Nanobody mutations at a helical site on SdhE

This site on the FAD assembly factor SdhE from Parvibaculum sedimenti posed a mixed chemical problem: a binder had to cover a tryptophan and several leucines while accommodating the charged side chains beside them. All structures and binding effects described here were inferred by computation, and none was measured.

Target sequence: MAENPPTDHDIRLRRLKFRSWHRGIKEMDLILGHFADEMLDSLAPADLDDYERLIEIQDITLYNWISGHEKVPAEFETSVFNRIRSAQHLKTALWQQNG

Starting nanobody: QVQLVESGGGLVQAGGSLRLSCAASGRTEDIYLRGWFRQAQGKEREFVATIFRRLGTTYYTNSVKGRFTISRDDATNTVYLQMNSLKPEDTAIYYCAAKGSEYDSSSGKKKYILYWGQGTQVTVSS

Structure prediction before any mutation:
Amino acid sequence: MAENPPTDHDIRLRRLKFRSWHRGIKEMDLILGHFADEMLDSLAPADLDDYERLIEIQDITLYNWISGHEKVPAEFETSVFNRIRSAQHLKTALWQQNG
Amino acid sequence: QVQLVESGGGLVQAGGSLRLSCAASGRTEDIYLRGWFRQAQGKEREFVATIFRRLGTTYYTNSVKGRFTISRDDATNTVYLQMNSLKPEDTAIYYCAAKGSEYDSSSGKKKYILYWGQGTQVTVSS
């Protein structure tokens, strides 16, 4: 018997990916969107929860945290945030033809 | 459309510094990403550094992090690569790159365009 239907998790991931790509600033679309496409399917449940909270933050605030212009609040200084800030997902992906 | 012209390459001894420049001209308003790549003889072109136009976020390949700094001057539409603590393995042709988008009226969708400069040689001798 099924404990969690796969469609609920799939729906959540699709929504998070959509929200990651549909910010108000192109730069934030690319930073978060590429992370979501590369990493969200493999995140542990707690990391996914942390990501979901993170993307509710306004783009300018996220930029200031990522760039180091502002100190990151402790509750957002998570493993997933540090992975986004490291930008490993962005190096060559930004330069691919389609986005 | 957009033209990119690199300058500032040359011969330098190991441990030295060079500053590369990349001036952009033409319709640059839709450029959202600028960067640098390099290609050593006999190797594939590799990513070096990126800077976003609007917020200025920067990213680097691991081998240059801490030694190279990408920056920009919006008044002159120029992007720079400051290269410090140069090593012989940094020897390569350095290409600046830019990426933009344009509205394609025939399809009604955004079209992404990648521009390259001509390249400038950097040679680091021991």

Numbering runs sequentially along each chain, without an antibody scheme. In the starting model, binder L33, F37, F47, A97 and L114 surrounded target W95, and binder T50 hydrogen-bonded to it. Binder Y32 and F52 lay against the target helix carrying K26, E27 and L30. Each mutant was made from the best design so far, called the template.

1. L33->M, F52->Y, R54->N and K99->Q together reduced predicted binding. In the template, binder L33 rested on target L94 and W95, while binder K99 hydrogen-bonded to the backbone of target L94 and Q96. A shorter, neutral glutamine may have served those carbonyls poorly, but the mutant could not be placed reliably, leaving its contacts unknown.

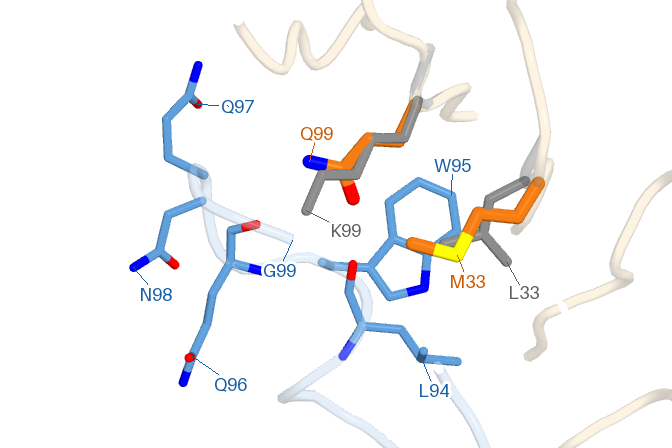
K99->Q and L33->M overlaid on the template pose near target L94, W95 and Q96, with old side chains gray, new ones orange and target residues blue. These views use one predicted model apiece and draw its polar contacts as dashes; the text goes by what most predictions agree on, which may be fewer bonds.

2. With T50->L and L55->R in CDR2, the modelled interaction got weaker. Leucine lacked the hydroxyl that binder T50 offered target W95, and arginine put a charge where binder L55 had lain against target E27 and Y63. Either could have mattered, as no dependable complex emerged.

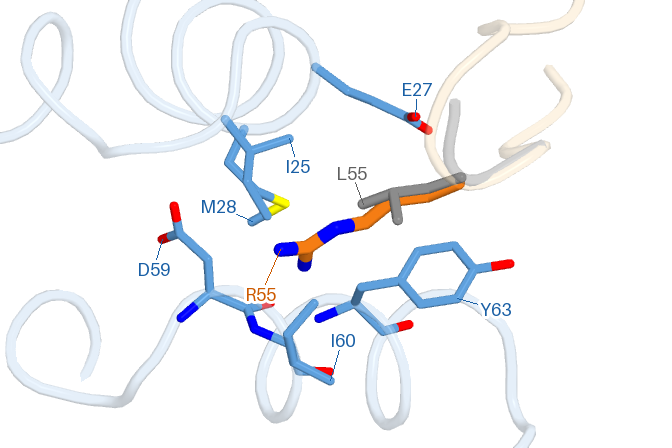
L55->R overlaid on the template pose near target I25, E27 and Y63.

3. Pairing T50->Y with A98->Y lowered predicted binding. Binder T50 had hydrogen-bonded to target W95, which binder A98 only grazed. Two large rings plausibly crowded the tryptophan, although the mutant's arrangement was uncertain.

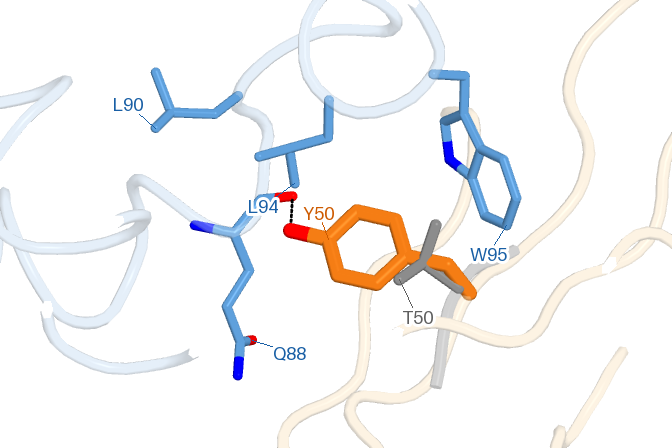
T50->Y beside target L90, L94 and W95.

4. F52->L and L55->G weakened the modelled interaction. Binder F52 had covered target E27, L30, I31 and L94, and binder L55 had reached target Y63. Trimming both probably removed packing without offering anything in return, and the model found no convincing fit.

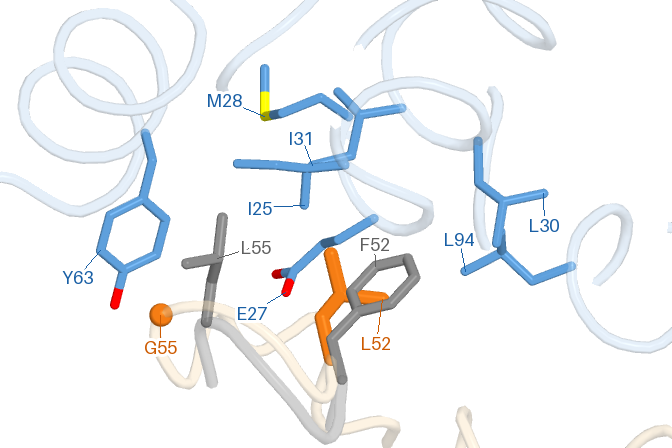
L55->G and F52->L overlaid on the template pose near target E27, L30, Y63 and L94.

5. For L33->Y, R34->I, T50->R and K99->Y, predicted binding was reduced. All four binder positions had bordered target W95, though R34 only marginally. The new contacts could not be established, but bulkier residues at 33, 50 and 99 may have overfilled that pocket.

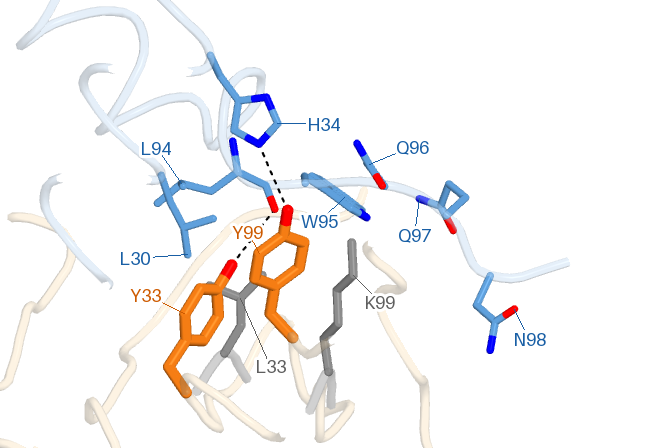
K99->Y and L33->Y near target L30, L94, W95 and Q96.

6. Y32->F with I113->V left predicted binding essentially unchanged. Binder F32 lay on target K26 and L30 as the tyrosine had, suggesting that the hydroxyl was dispensable. Binder position 113 made no lasting contact in either form. The starting design remained the template.

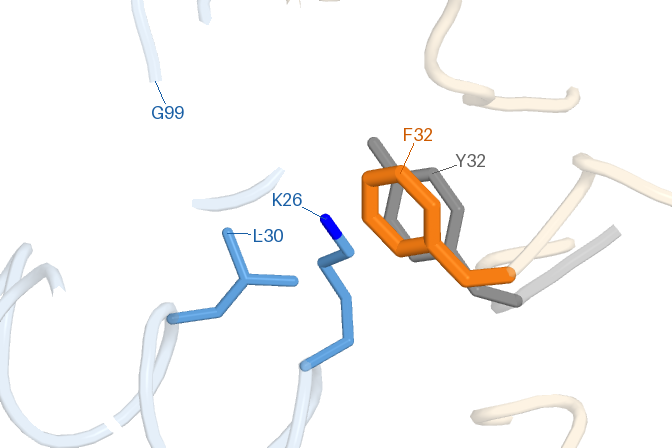
Y32->F beside target K26 and L30.

7. After G56->K and K99->N, the modelled interaction was weaker, with no reliable placement. Asparagine may have been too short to replace the bonds from binder K99 to the backbone of target L94 and Q96. The other mutation added bulk where binder G56 had skimmed target E27 and Y63.

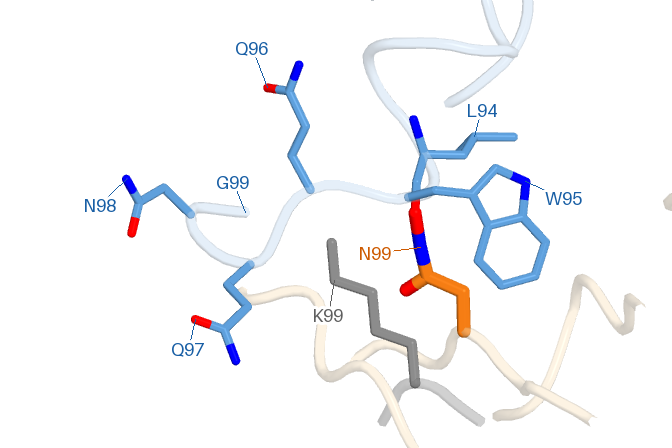
K99->N near target L94, W95 and Q96.

8. The combination of Y32->W, L33->R, R34->M and T50->S reduced predicted binding. One likely cost was the charge replacing binder L33 against the nonpolar faces of target L94 and W95. With four mutations and no trustworthy geometry, however, the cause stayed open.

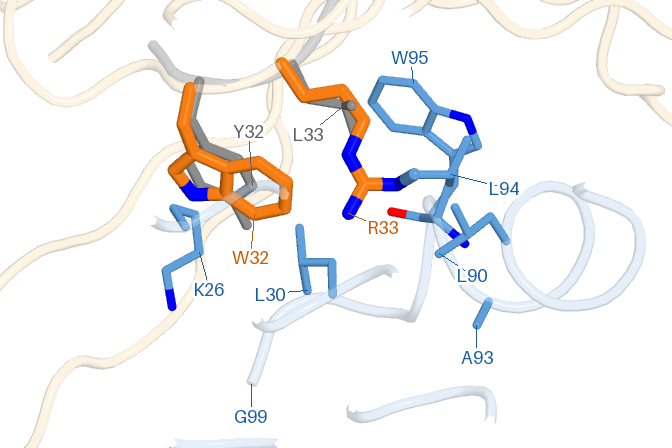
Y32->W and L33->R near target K26, L30, L94 and W95.

9. Y32->F and K99->Q gave a weaker modelled interaction and no well-defined complex. Since binder F32 had been tolerated in mutant 6, suspicion fell on the loss of binder K99, whose long, positively charged side chain suited the backbone carbonyls at the end of the target's last helix.

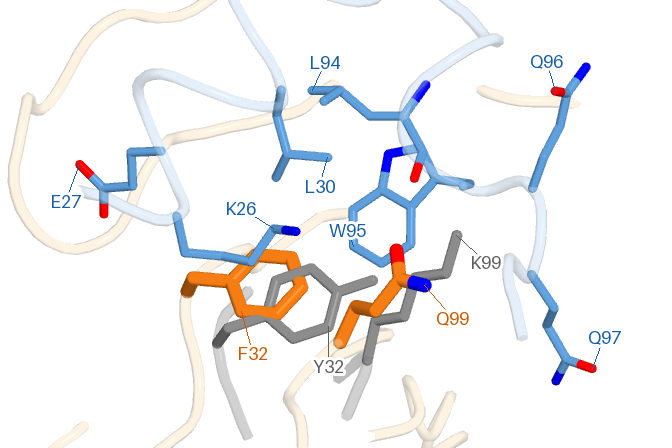
K99->Q and Y32->F near target K26, L30, L94 and Q96.

10. With Y32->F, F52->D, S101->G and K110->R, predicted binding improved greatly, and the nanobody shifted on the target. Binder R110 formed a salt bridge with target D29 and hydrogen-bonded to the backbone of target R23 and G24, whereas the lysine had made no stable contact. Binder D52 traded the old hydrophobic packing for a hydrogen bond to target Y63. It sat near the like charge of target E27, perhaps offset by a new salt bridge from binder R54 to that glutamate. Binder L55 lost its backbone hydrogen bonds but reached target H69. No single mutation could be credited, and all four entered the new template.

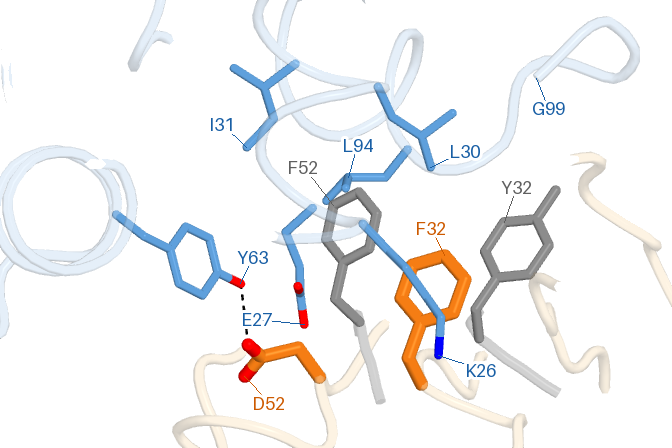
F52->D and Y32->F near target K26, E27, L30 and Y63.

11. D30->E and L33->K sharply reduced predicted binding, leaving the complex unresolved. Binder D30 had only brushed target K26, so the likelier problem was lysine displacing binder L33 from target L94 and W95, where burying a charge would be costly.

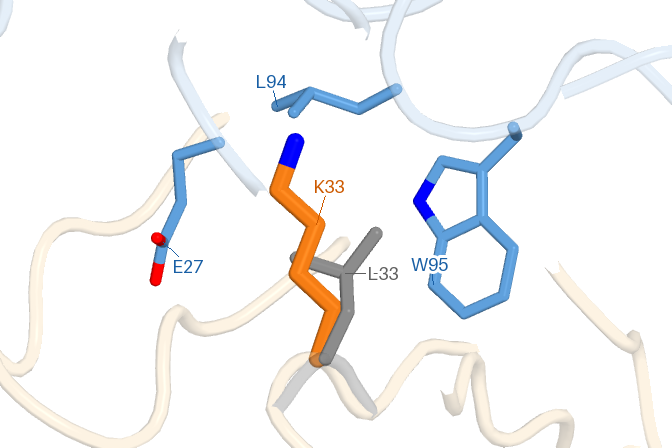
L33->K overlaid on the template pose near target E27, L94 and W95.

12. F32->A, D52->L, R54->L and L55->G made the modelled interaction weaker. Binder A32 kept target K26 but lost E27 and L30, and binder G55 hardly reached target Y63 and H69. Binder D52's hydrogen bond and R54's salt bridge also disappeared. New backbone bonds from binder L54 and a salt bridge from binder R53 to target E27 apparently did not compensate.

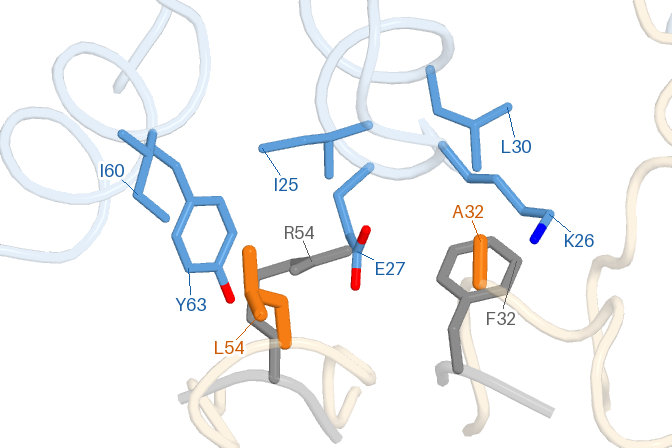
R54->L and F32->A near target K26, E27, L30 and Y63.

13. With R54->S and G101->F, predicted binding stayed about the same. Binder S54 replaced the salt bridge to target E27 with hydrogen bonds, and binder F101 settled against target K26. The salt bridge therefore seemed replaceable in this setting, but neither mutation was kept.

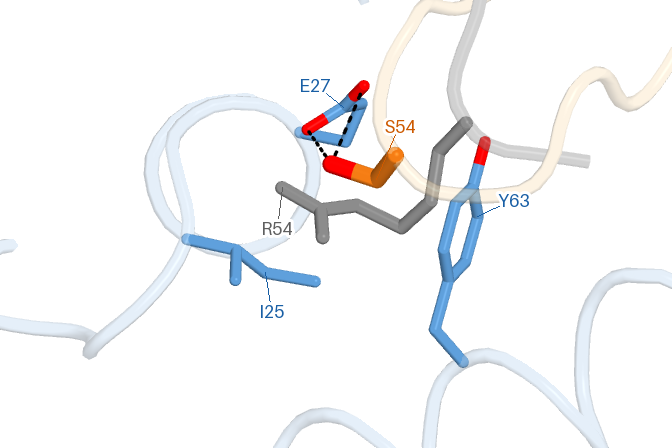
R54->S beside target I25, E27 and Y63.

14. G100->S and K109->R in CDR3 strengthened the modelled interaction. Where binder K109 had scarcely met target H22, R109 lay against both W21 and H22, as suits a flat guanidinium group beside aromatic rings. Binder Y112 also gained a hydrogen bond to the backbone of target K26. Binder S100 made no persistent contact, though it may have stiffened the loop. This mutant became the template.

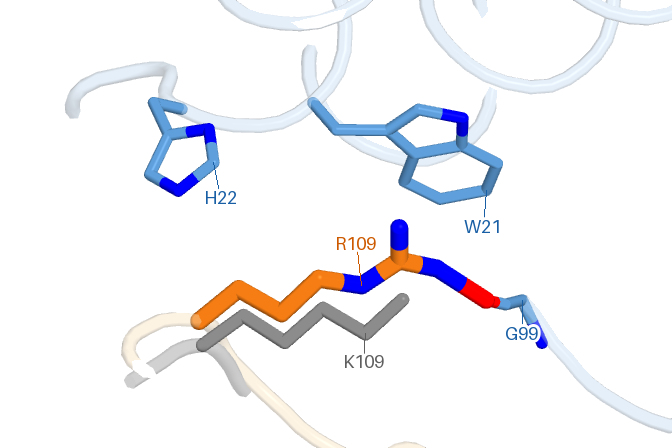
K109->R beside target W21 and H22.

15. On combining D52->L and R109->E, predicted binding fell steeply. Leucine could not reproduce binder D52's hydrogen bond to target Y63, and glutamate was presumably a poor substitute for binder R109 against target W21 and H22. No credible structure was available to distinguish these effects.

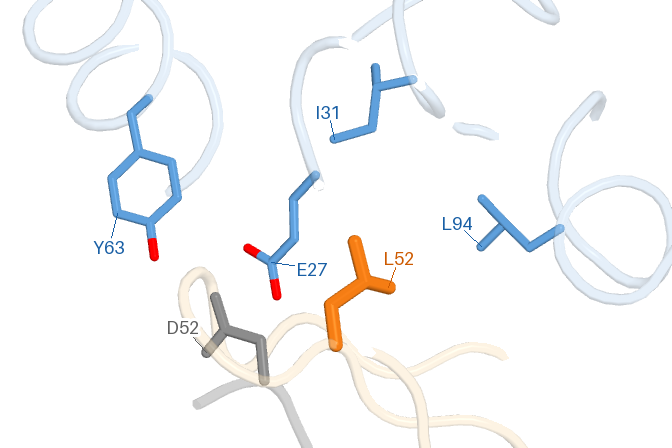
D52->L near target E27, I31, Y63 and L94.

16. R34->Y, G101->S, R109->G and L114->F left the modelled interaction much weaker and its geometry uncertain. Glycine removed the binder side chain lying on target W21 and H22, while rings at binder 34 and 114 may have crowded target W95. Serine might also have disturbed the backbone bond from binder G101 to target K26.

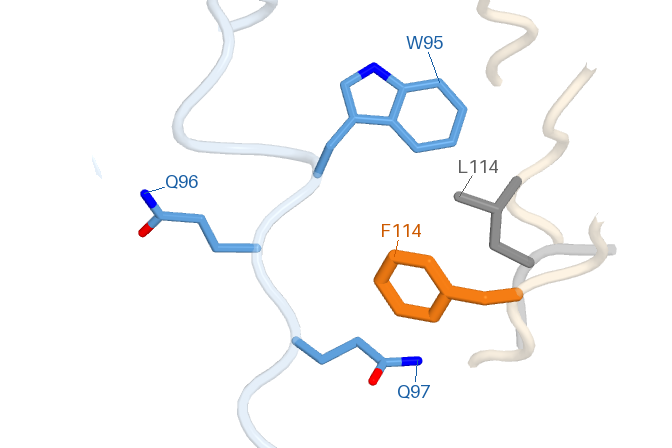
L114->F beside target W95, Q96 and Q97.

17. For D52->L, R54->L, Y103->L and Y112->F, predicted binding was greatly reduced. The mutations removed the polar groups linking binder D52, R54 and Y112 to target Y63, E27 and D29, respectively; binder Y103 had no regular partner. Losing those links together was a plausible cause, although the mutant could not be positioned with any certainty.

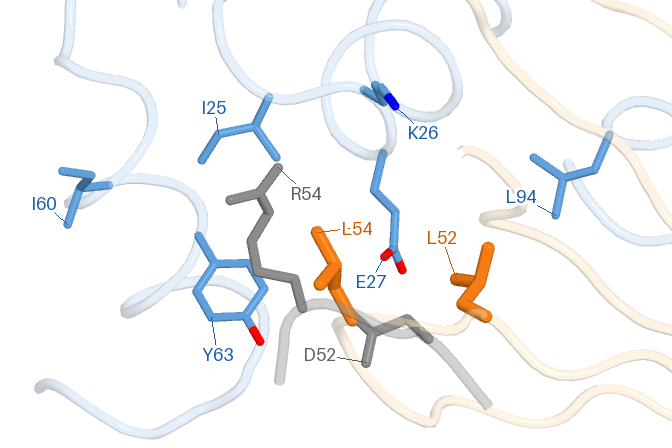
R54->L and D52->L near target I25, E27 and Y63.

18. Y59->S and R110->K made no appreciable difference to predicted binding, so the template stood. Binder K110 still engaged target D29 and the R23 backbone, suggesting that either cation could serve. Binder S59 let go of target L90, and binder R109 left target W21 and H22, losses perhaps balanced by a new salt bridge from binder D30 to target K26.

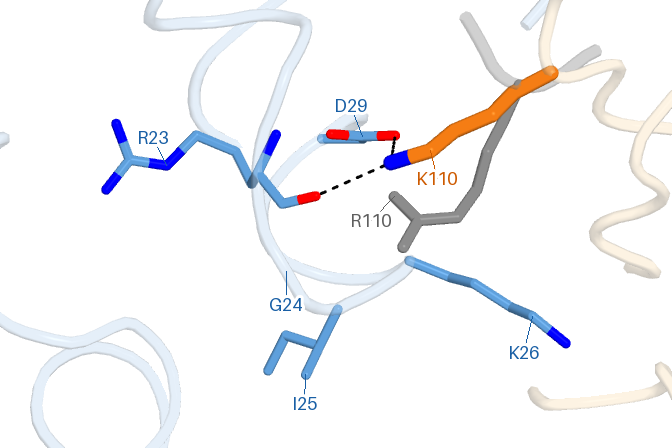
R110->K near target R23, G24, K26 and D29.

The best design was mutant 14, which carried Y32->F, F52->D, G100->S, S101->G, K109->R and K110->R. Its predicted binding was far stronger than that of the starting nanobody, and its interface was modelled with confidence.

Final nanobody: QVQLVESGGGLVQAGGSLRLSCAASGRTEDIFLRGWFRQAQGKEREFVATIDRRLGTTYYTNSVKGRFTISRDDATNTVYLQMNSLKPEDTAIYYCAAKSGEYDSSSGRRKYILYWGQGTQVTVSS

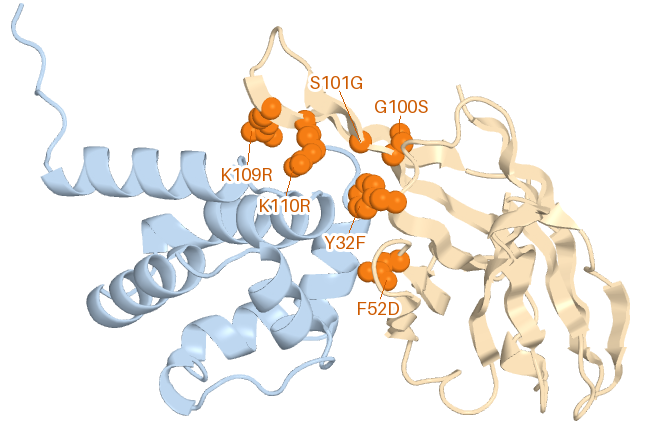
The whole final complex, with the target pale blue, the binder pale orange and side chains that differ from the start as orange spheres.

The predictions favored a close-fitting, largely nonpolar pocket for target W95, built from binder L33, F37, F47, A97 and L114, with a small hydroxyl-bearing residue at 50 and K99 reaching the neighboring target backbone. They also favored an aromatic ring at binder 32 over target K26 and L30, and polar partners nearby: binder D52 for target Y63, a hydrogen-bond donor at binder 54 for target E27, and binder Y112 plus a cation at 110 for target D29. Arginine at binder 109 suited target W21 and H22, although that contact did not appear essential. The changes to avoid, all inferred from combined mutations, were charge at binder 33, extra bulk around target W95, replacement of binder K99, and exchanging the polar groups at binder 52, 54 and 112 for purely hydrophobic side chains.